The target was the quinol monooxygenase YgiN from Actinomycetes. The site on it was a patch of loop, helix and strand where acidic side chains lie among nonpolar ones, and the binder was a nanobody (VHH). None of these nanobodies was made or assayed, so every structure and binding effect is a prediction.

Target sequence: MSEPVAVSARLFPDPAHLDAAVASVLAAVGGVRAEEGCEQYDPHLADDGSLLIVERWSSREALAAHDTGSAVQVLRDGLEGLMIAPAQVTVAVALD

Starting nanobody: EVQLVESGGGVVQPGGSLRLSCAASGFTLSSASIYWYRQAAGIERELIASINTQGQPYYVDSVKGRFTISRDNSENTMYLQMNSLRAEDTGLYYCAALRWDSSEPKYLLYWGQGTLVTVSS

Residues are numbered sequentially along each chain, without an antibody scheme. Each mutant was built from, and compared with, the best design so far, called the parent sequence.

At the start, the nanobody's CDR1 loop set Ser33 against target Asp48, while Tyr35 lay on target Pro15 and hydrogen-bonded to the Asp48 backbone. In the framework, Tyr37 hydrogen-bonded to target Asp14 and the Ala16 backbone, and Leu47 met target Ile84. In CDR3, Leu98 touched target Leu18, Lys106 formed a salt bridge with target Asp19, Tyr107 rested on target Leu45 and Asp47, and Leu109 covered target Pro15 and Ala16.

The first mutant, p.Tyr107Leu in CDR3, ranked about the same as the parent sequence and was not kept. Leucine held on to target Leu45 and traded Asp47 for Leu18, while binder Leu98 reached target Pro15 and binder Trp100 hydrogen-bonded to target Asp47. These additions may have offset the missing ring.

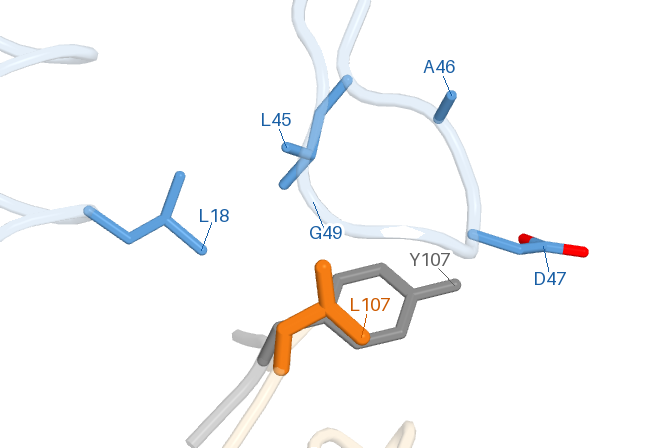
The p.Tyr107Leu swap, with the old side chain gray, the new one orange, and target Leu18, Leu45, Ala46, Asp47 and Gly49 blue. Each close-up shows one of several predicted models, with close polar atoms joined by dashes; some don't hold up in repeat predictions, and the text doesn't count them.

Changing CDR2 and CDR3 together, p.Asn52Lys/p.Tyr107Trp ranked far worse. Asn52 had grazed target Asp48 and Tyr107 had lain on target Leu45 and Asp47, but the mutant could not be placed reliably. Both replacements are larger, so crowding is plausible, though neither can be blamed alone.

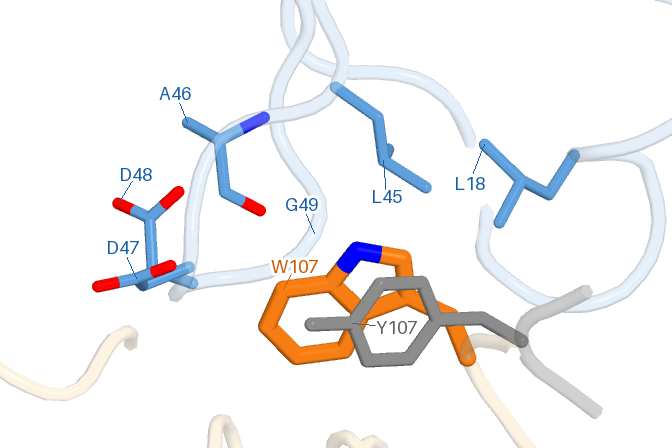
The p.Tyr107Trp swap with target Leu18, Leu45, Asp47 and Asp48.

In CDR1, p.Tyr35Ile brought a large predicted loss. The binding arrangement became uncertain, perhaps because isoleucine has neither a flat ring to cover target Pro15 nor a hydroxyl to reach the Asp48 backbone.

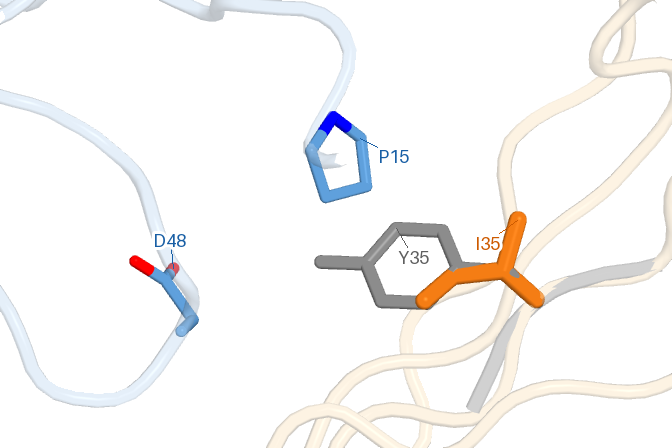
The p.Tyr35Ile mutant laid onto the earlier design's pose, with target Pro15 and Asp48.

Computed binding went down sharply with p.Ser33Lys, also in CDR1. Serine had fitted against target Asp48, whereas lysine gave no dependable model of the complex. A positive charge beside an aspartate looks attractive, but the long side chain may have lacked room.

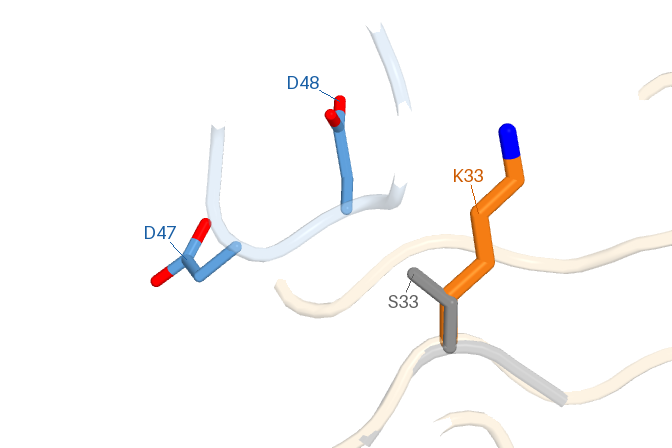
The p.Ser33Lys mutant overlaid on the earlier design's pose, with target Asp47 and Asp48.

The CDR2 mutant p.Thr53Glu was inferior by the score. Threonine had only brushed target Asp47, and with glutamate the nanobody's placement was unclear. Repulsion from the target's Asp47 and Asp48 is a reasonable guess.

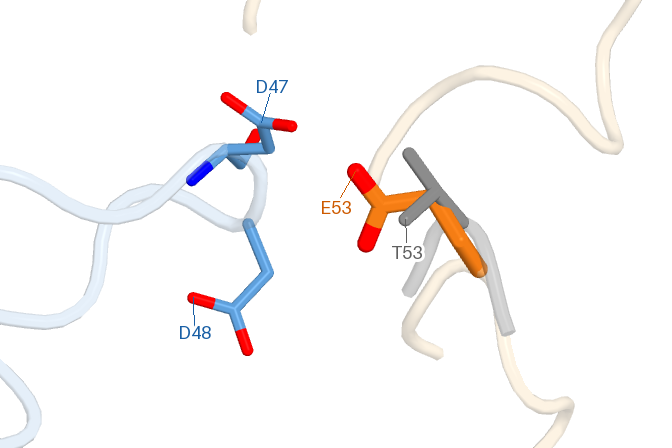
The p.Thr53Glu swap beside target Asp47 and Asp48.

Back in CDR3, p.Tyr107Lys ranked far worse. Tyrosine had leaned on target Leu45 and Asp47, and no trustworthy complex emerged with lysine. Since leucine had been tolerated here, the likely problem was a charge beside the target's nonpolar Leu18 and Leu45.

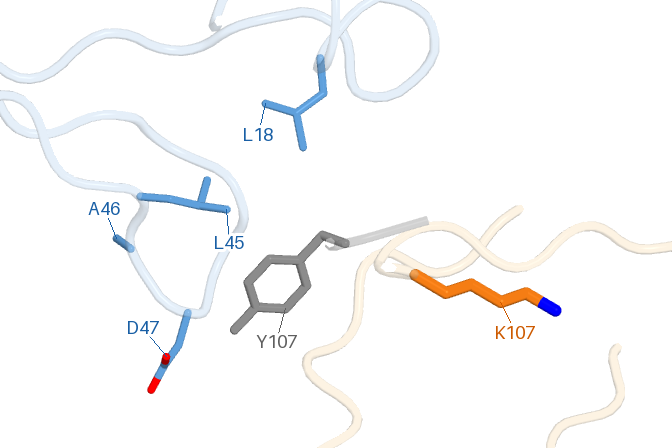
The p.Tyr107Lys swap with target Leu18, Leu45, Ala46 and Asp47.

With p.Ser33Arg in CDR1 came a large predicted loss. Serine's contact with target Asp48 again gave way to an unresolved arrangement. Two long, positive residues had now fared alike, suggesting that opposite charge could not make up for poor fit.

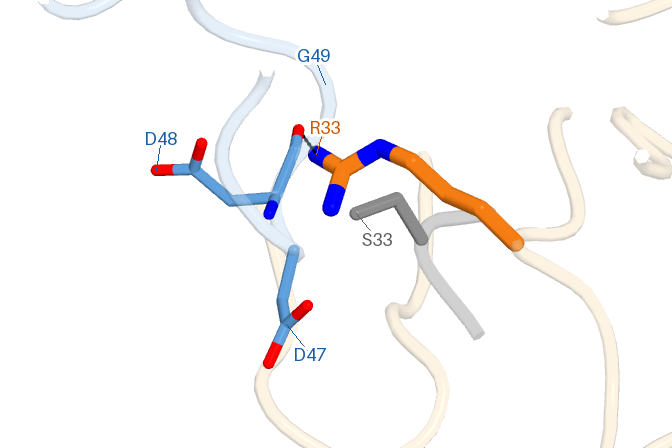
The p.Ser33Arg swap near target Asp47, Asp48 and Gly49.

The CDR3 swap p.Trp100Leu ranked better and entered the parent sequence. Tryptophan had made no consistent contact, but leucine settled against target Leu45 and Asp47. Binder Tyr107 also gained contacts with target Leu18 and Val22 and a hydrogen bond to Asp19, while binder Lys106 lost its salt bridge and Leu109 left target Ala16. The smaller side chain probably let CDR3 sit more snugly on the nonpolar patch, outweighing those losses.

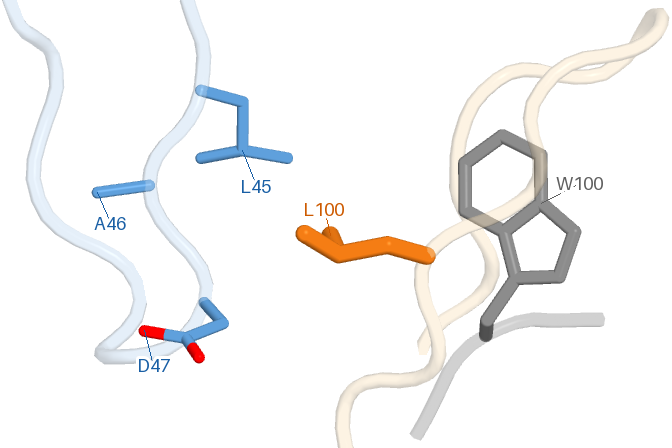
The p.Trp100Leu swap with target Leu45, Ala46 and Asp47.

Computed binding was essentially unchanged by p.Asn52Thr in CDR2, which was not carried forward. Threonine touched target Asp48 as asparagine now did. Binder Ser33 and Thr53 lost their packing against target Asp48 and Asp47, respectively, at no evident cost.

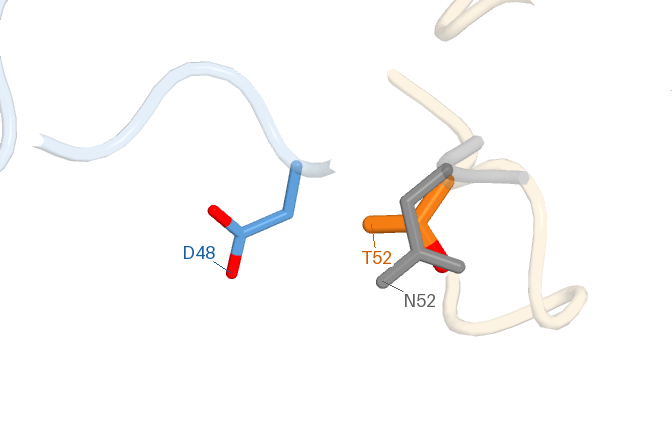
The p.Asn52Thr swap beside target Asp48.

The CDR2 pair p.Asn52His/p.Gln54Met ranked worse. Histidine stayed against target Asp48 and added a hydrogen bond to its backbone, while position 54 had no lasting contact before or after. Binder Thr53, however, lost both its hydrogen bond and its packing with target Asp47, which may have cost more than the new bond supplied.

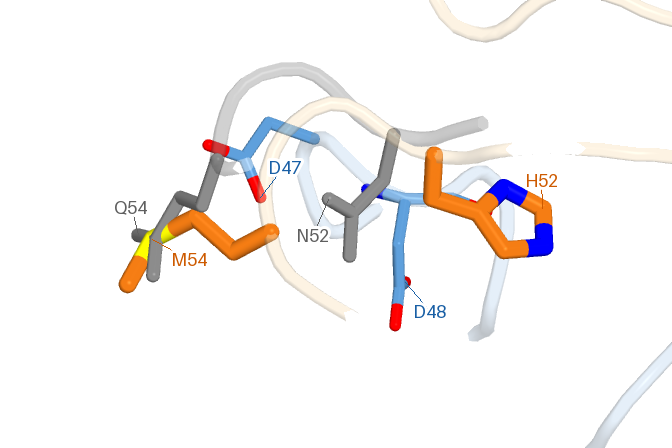
The p.Asn52His/p.Gln54Met swaps with target Asp47 and Asp48.

Spanning CDR2 and CDR3, p.Asn52Gly/p.Tyr107His was far inferior by the score. Asn52 had met target Asp48, and Tyr107 had engaged target Leu18, Asp19, Val22 and Leu45, but the mutant had no credible placement. Glycine removes a side chain and histidine offers a smaller, more polar ring, so either could have contributed.

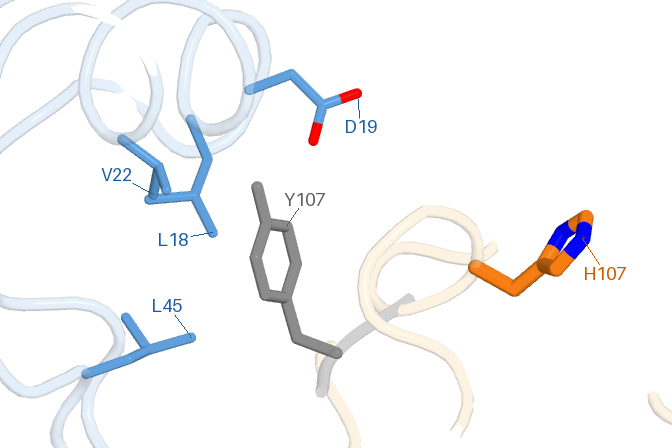
The p.Tyr107His swap laid onto the earlier design's pose, with target Leu18, Asp19, Val22 and Leu45.

In CDR1 and CDR3, p.Ser33Asn/p.Leu98Gln produced a predicted loss. Like serine, Asn33 hydrogen-bonded to the backbone of target Asp47 and lay against Asp48. Leu98 had pressed on target Leu18, whereas glutamine only skimmed Leu18, Leu45 and Gly49. Binder Leu100 also let go of target Leu45, and binder Thr53 of target Asp47.

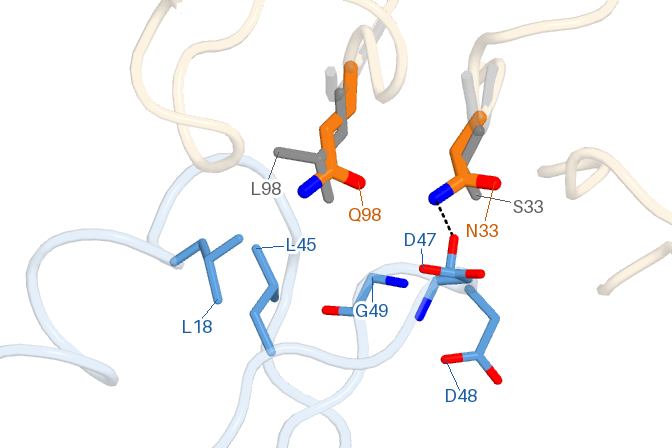
The p.Ser33Asn/p.Leu98Gln swaps with target Leu18, Leu45, Asp47, Asp48 and Gly49.

With p.Ser33Asn alone, computed binding went up, and this mutant became the parent sequence. Asparagine kept serine's contacts with target Asp47 and Asp48, and binder Thr53 again lost its hold on Asp47, so the contacts do not explain the gain. The comparison does point to p.Leu98Gln as the source of the preceding loss, presumably because a polar amide suits target Leu18 poorly. A helpful swap can be masked by its partner.

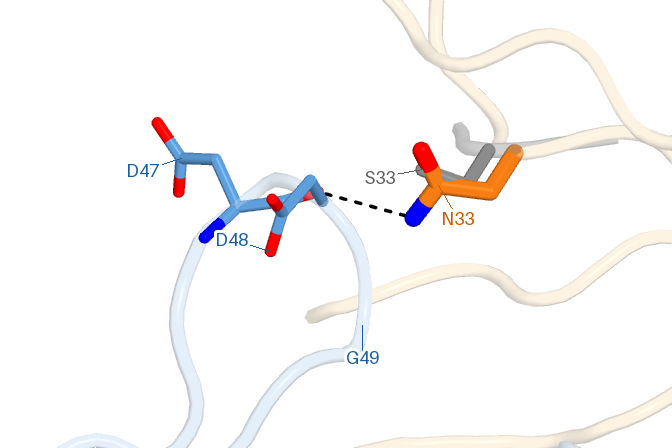
The p.Ser33Asn swap with target Asp47, Asp48 and Gly49.

Next, p.Tyr35Ala in CDR1 ranked worse. Tyrosine had covered target Pro15, while alanine made no persistent contact. Together with the isoleucine result, this suggests that the position benefits from an aromatic ring, a common partner for proline.

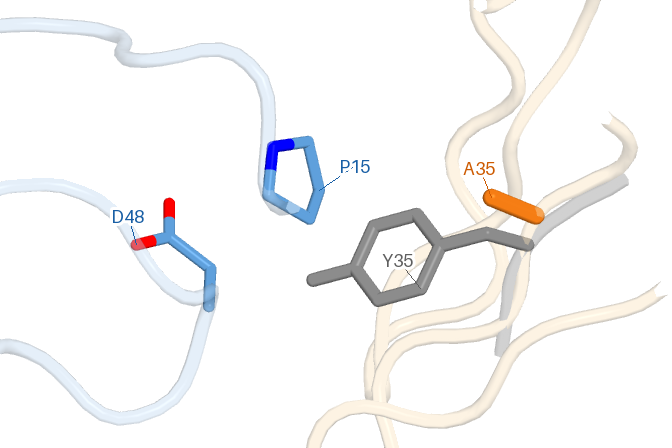
The p.Tyr35Ala swap with target Pro15 and Asp48.

The CDR2 and CDR3 combination p.Asn52His/p.Tyr107Asn gave a large predicted loss. The nanobody was modelled in a different pose, with residue 52 on target Val91 instead of Asp48. Asn107 retained none of tyrosine's contacts with target Leu18, Asp19, Val22 and Leu45. Losing that anchor could explain the move, although the two swaps were not separated.

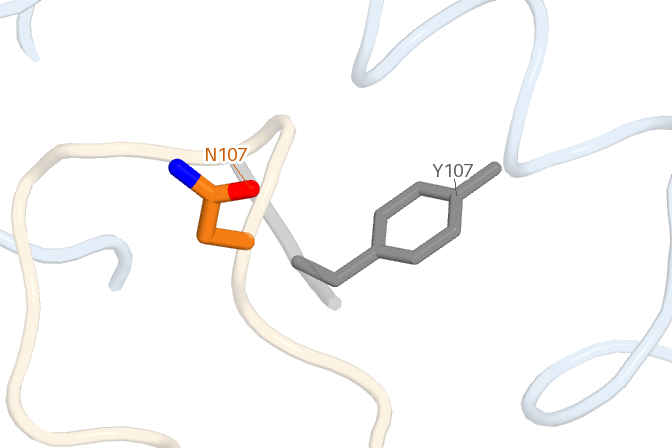
The p.Tyr107Asn swap, with the old binder laid onto the new pose and no target residue near enough to draw.

For p.Thr53Ile/p.Pro57Ile, both in CDR2, the result was a predicted gain, and both swaps joined the parent sequence. Ile53 rested against target Asp47, which threonine had by then only grazed, while position 57 had no stable contact either way. Even an aspartate offers carbon atoms to lean on, so added packing is a plausible cause, but an indirect effect of replacing the proline cannot be excluded.

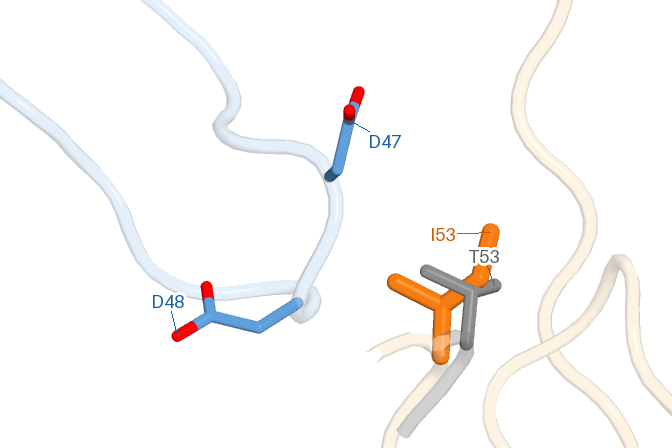
The p.Thr53Ile swap beside target Asp47 and Asp48.

Tried on this new background, p.Asn52Thr ranked about level and was left out. Threonine preserved the contact with target Asp48, although neighbouring binder Ile53 came away from target Asp47. That this cost so little is a reason not to credit the previous gain to that one contact.

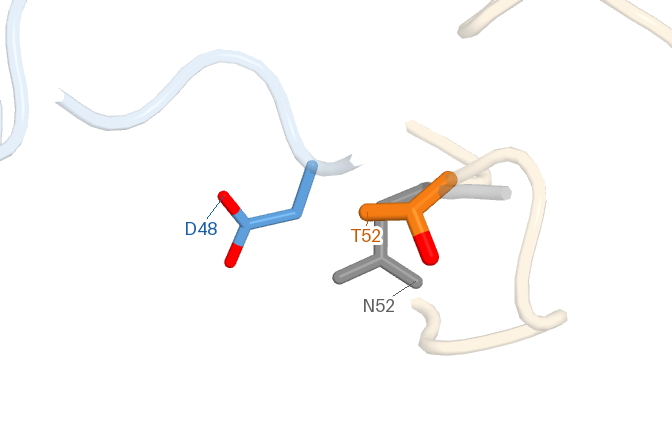
The p.Asn52Thr swap with target Asp48.

Computed binding went down steeply with p.Asn52Arg/p.Ile53Leu in CDR2. Arg52 added target Phe12 to its Asp48 contact, and Leu53 added target Asp48 to Asp47. Binder Leu98 gained target Pro15, but binder Tyr107 gave up target Val22 and its hydrogen bond to Asp19 for Gly49 and the Ala46 backbone. The new contacts apparently did not compensate for shifting the tyrosine away from those helix residues.

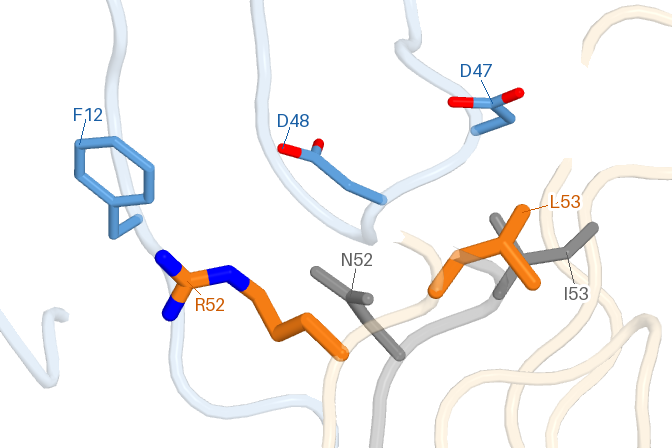
The p.Asn52Arg/p.Ile53Leu swaps with target Phe12, Asp47 and Asp48.

The CDR1 mutant p.Ser31Asp was about equal by the score, leaving the parent sequence as it stood. Neither residue made regular contact with the target, so the added charge was probably too distant to matter.

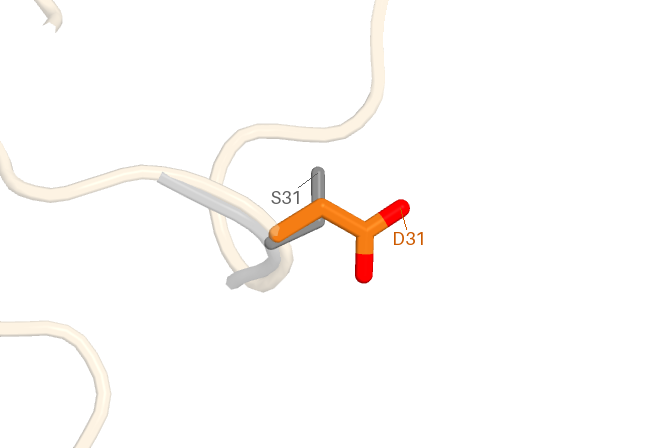
The p.Ser31Asp swap, with no target residue close enough to show.

The best design overall was p.Ser33Asn/p.Thr53Ile/p.Pro57Ile/p.Trp100Leu. It ranked far better than the starting nanobody, and its interface was predicted with confidence.

Final nanobody: EVQLVESGGGVVQPGGSLRLSCAASGFTLSSANIYWYRQAAGIERELIASINIQGQIYYVDSVKGRFTISRDNSENTMYLQMNSLRAEDTGLYYCAALRLDSSEPKYLLYWGQGTLVTVSS

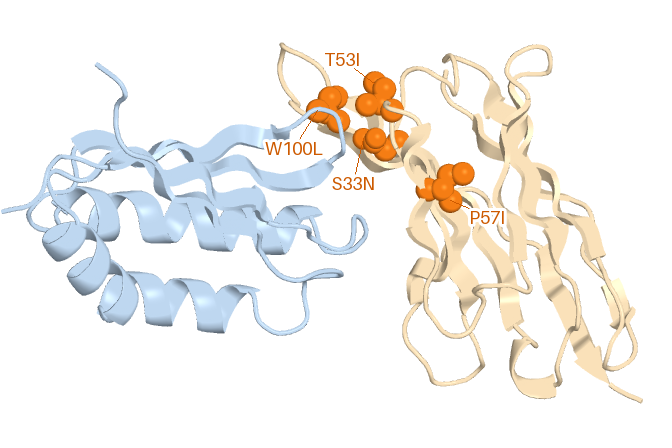
The whole final complex, with the target pale blue, the binder pale orange and the side chains that differ from the start as orange spheres.

Against this target, the predictions favor a nonpolar CDR3 surface over target Leu18, Val22 and Leu45, supplied by binder Leu98, Leu100 and Tyr107, with the tyrosine also hydrogen-bonding to target Asp19. They favor an aromatic ring at binder position 35 over target Pro15. Binder Tyr37, Leu109 and Trp111 completed the contacts along target Asp14 to Ala16, and binder Leu47 met target Ile84, though none of these was varied. Beside target Asp47 and Asp48, the preference was for modest, uncharged binder side chains: asparagine at 33, asparagine or threonine at 52, and isoleucine at 53, which was introduced only together with Ile57.

The predictions argue against lysine or arginine at binder position 33, glutamate at 53, glutamine at 98, tryptophan at 100 and lysine at 107. Larger residues at 52 also appeared only in lower-ranked mutants, though always with a second swap. Despite the acidic site, computed binding responded better to close fit than to added positive charge.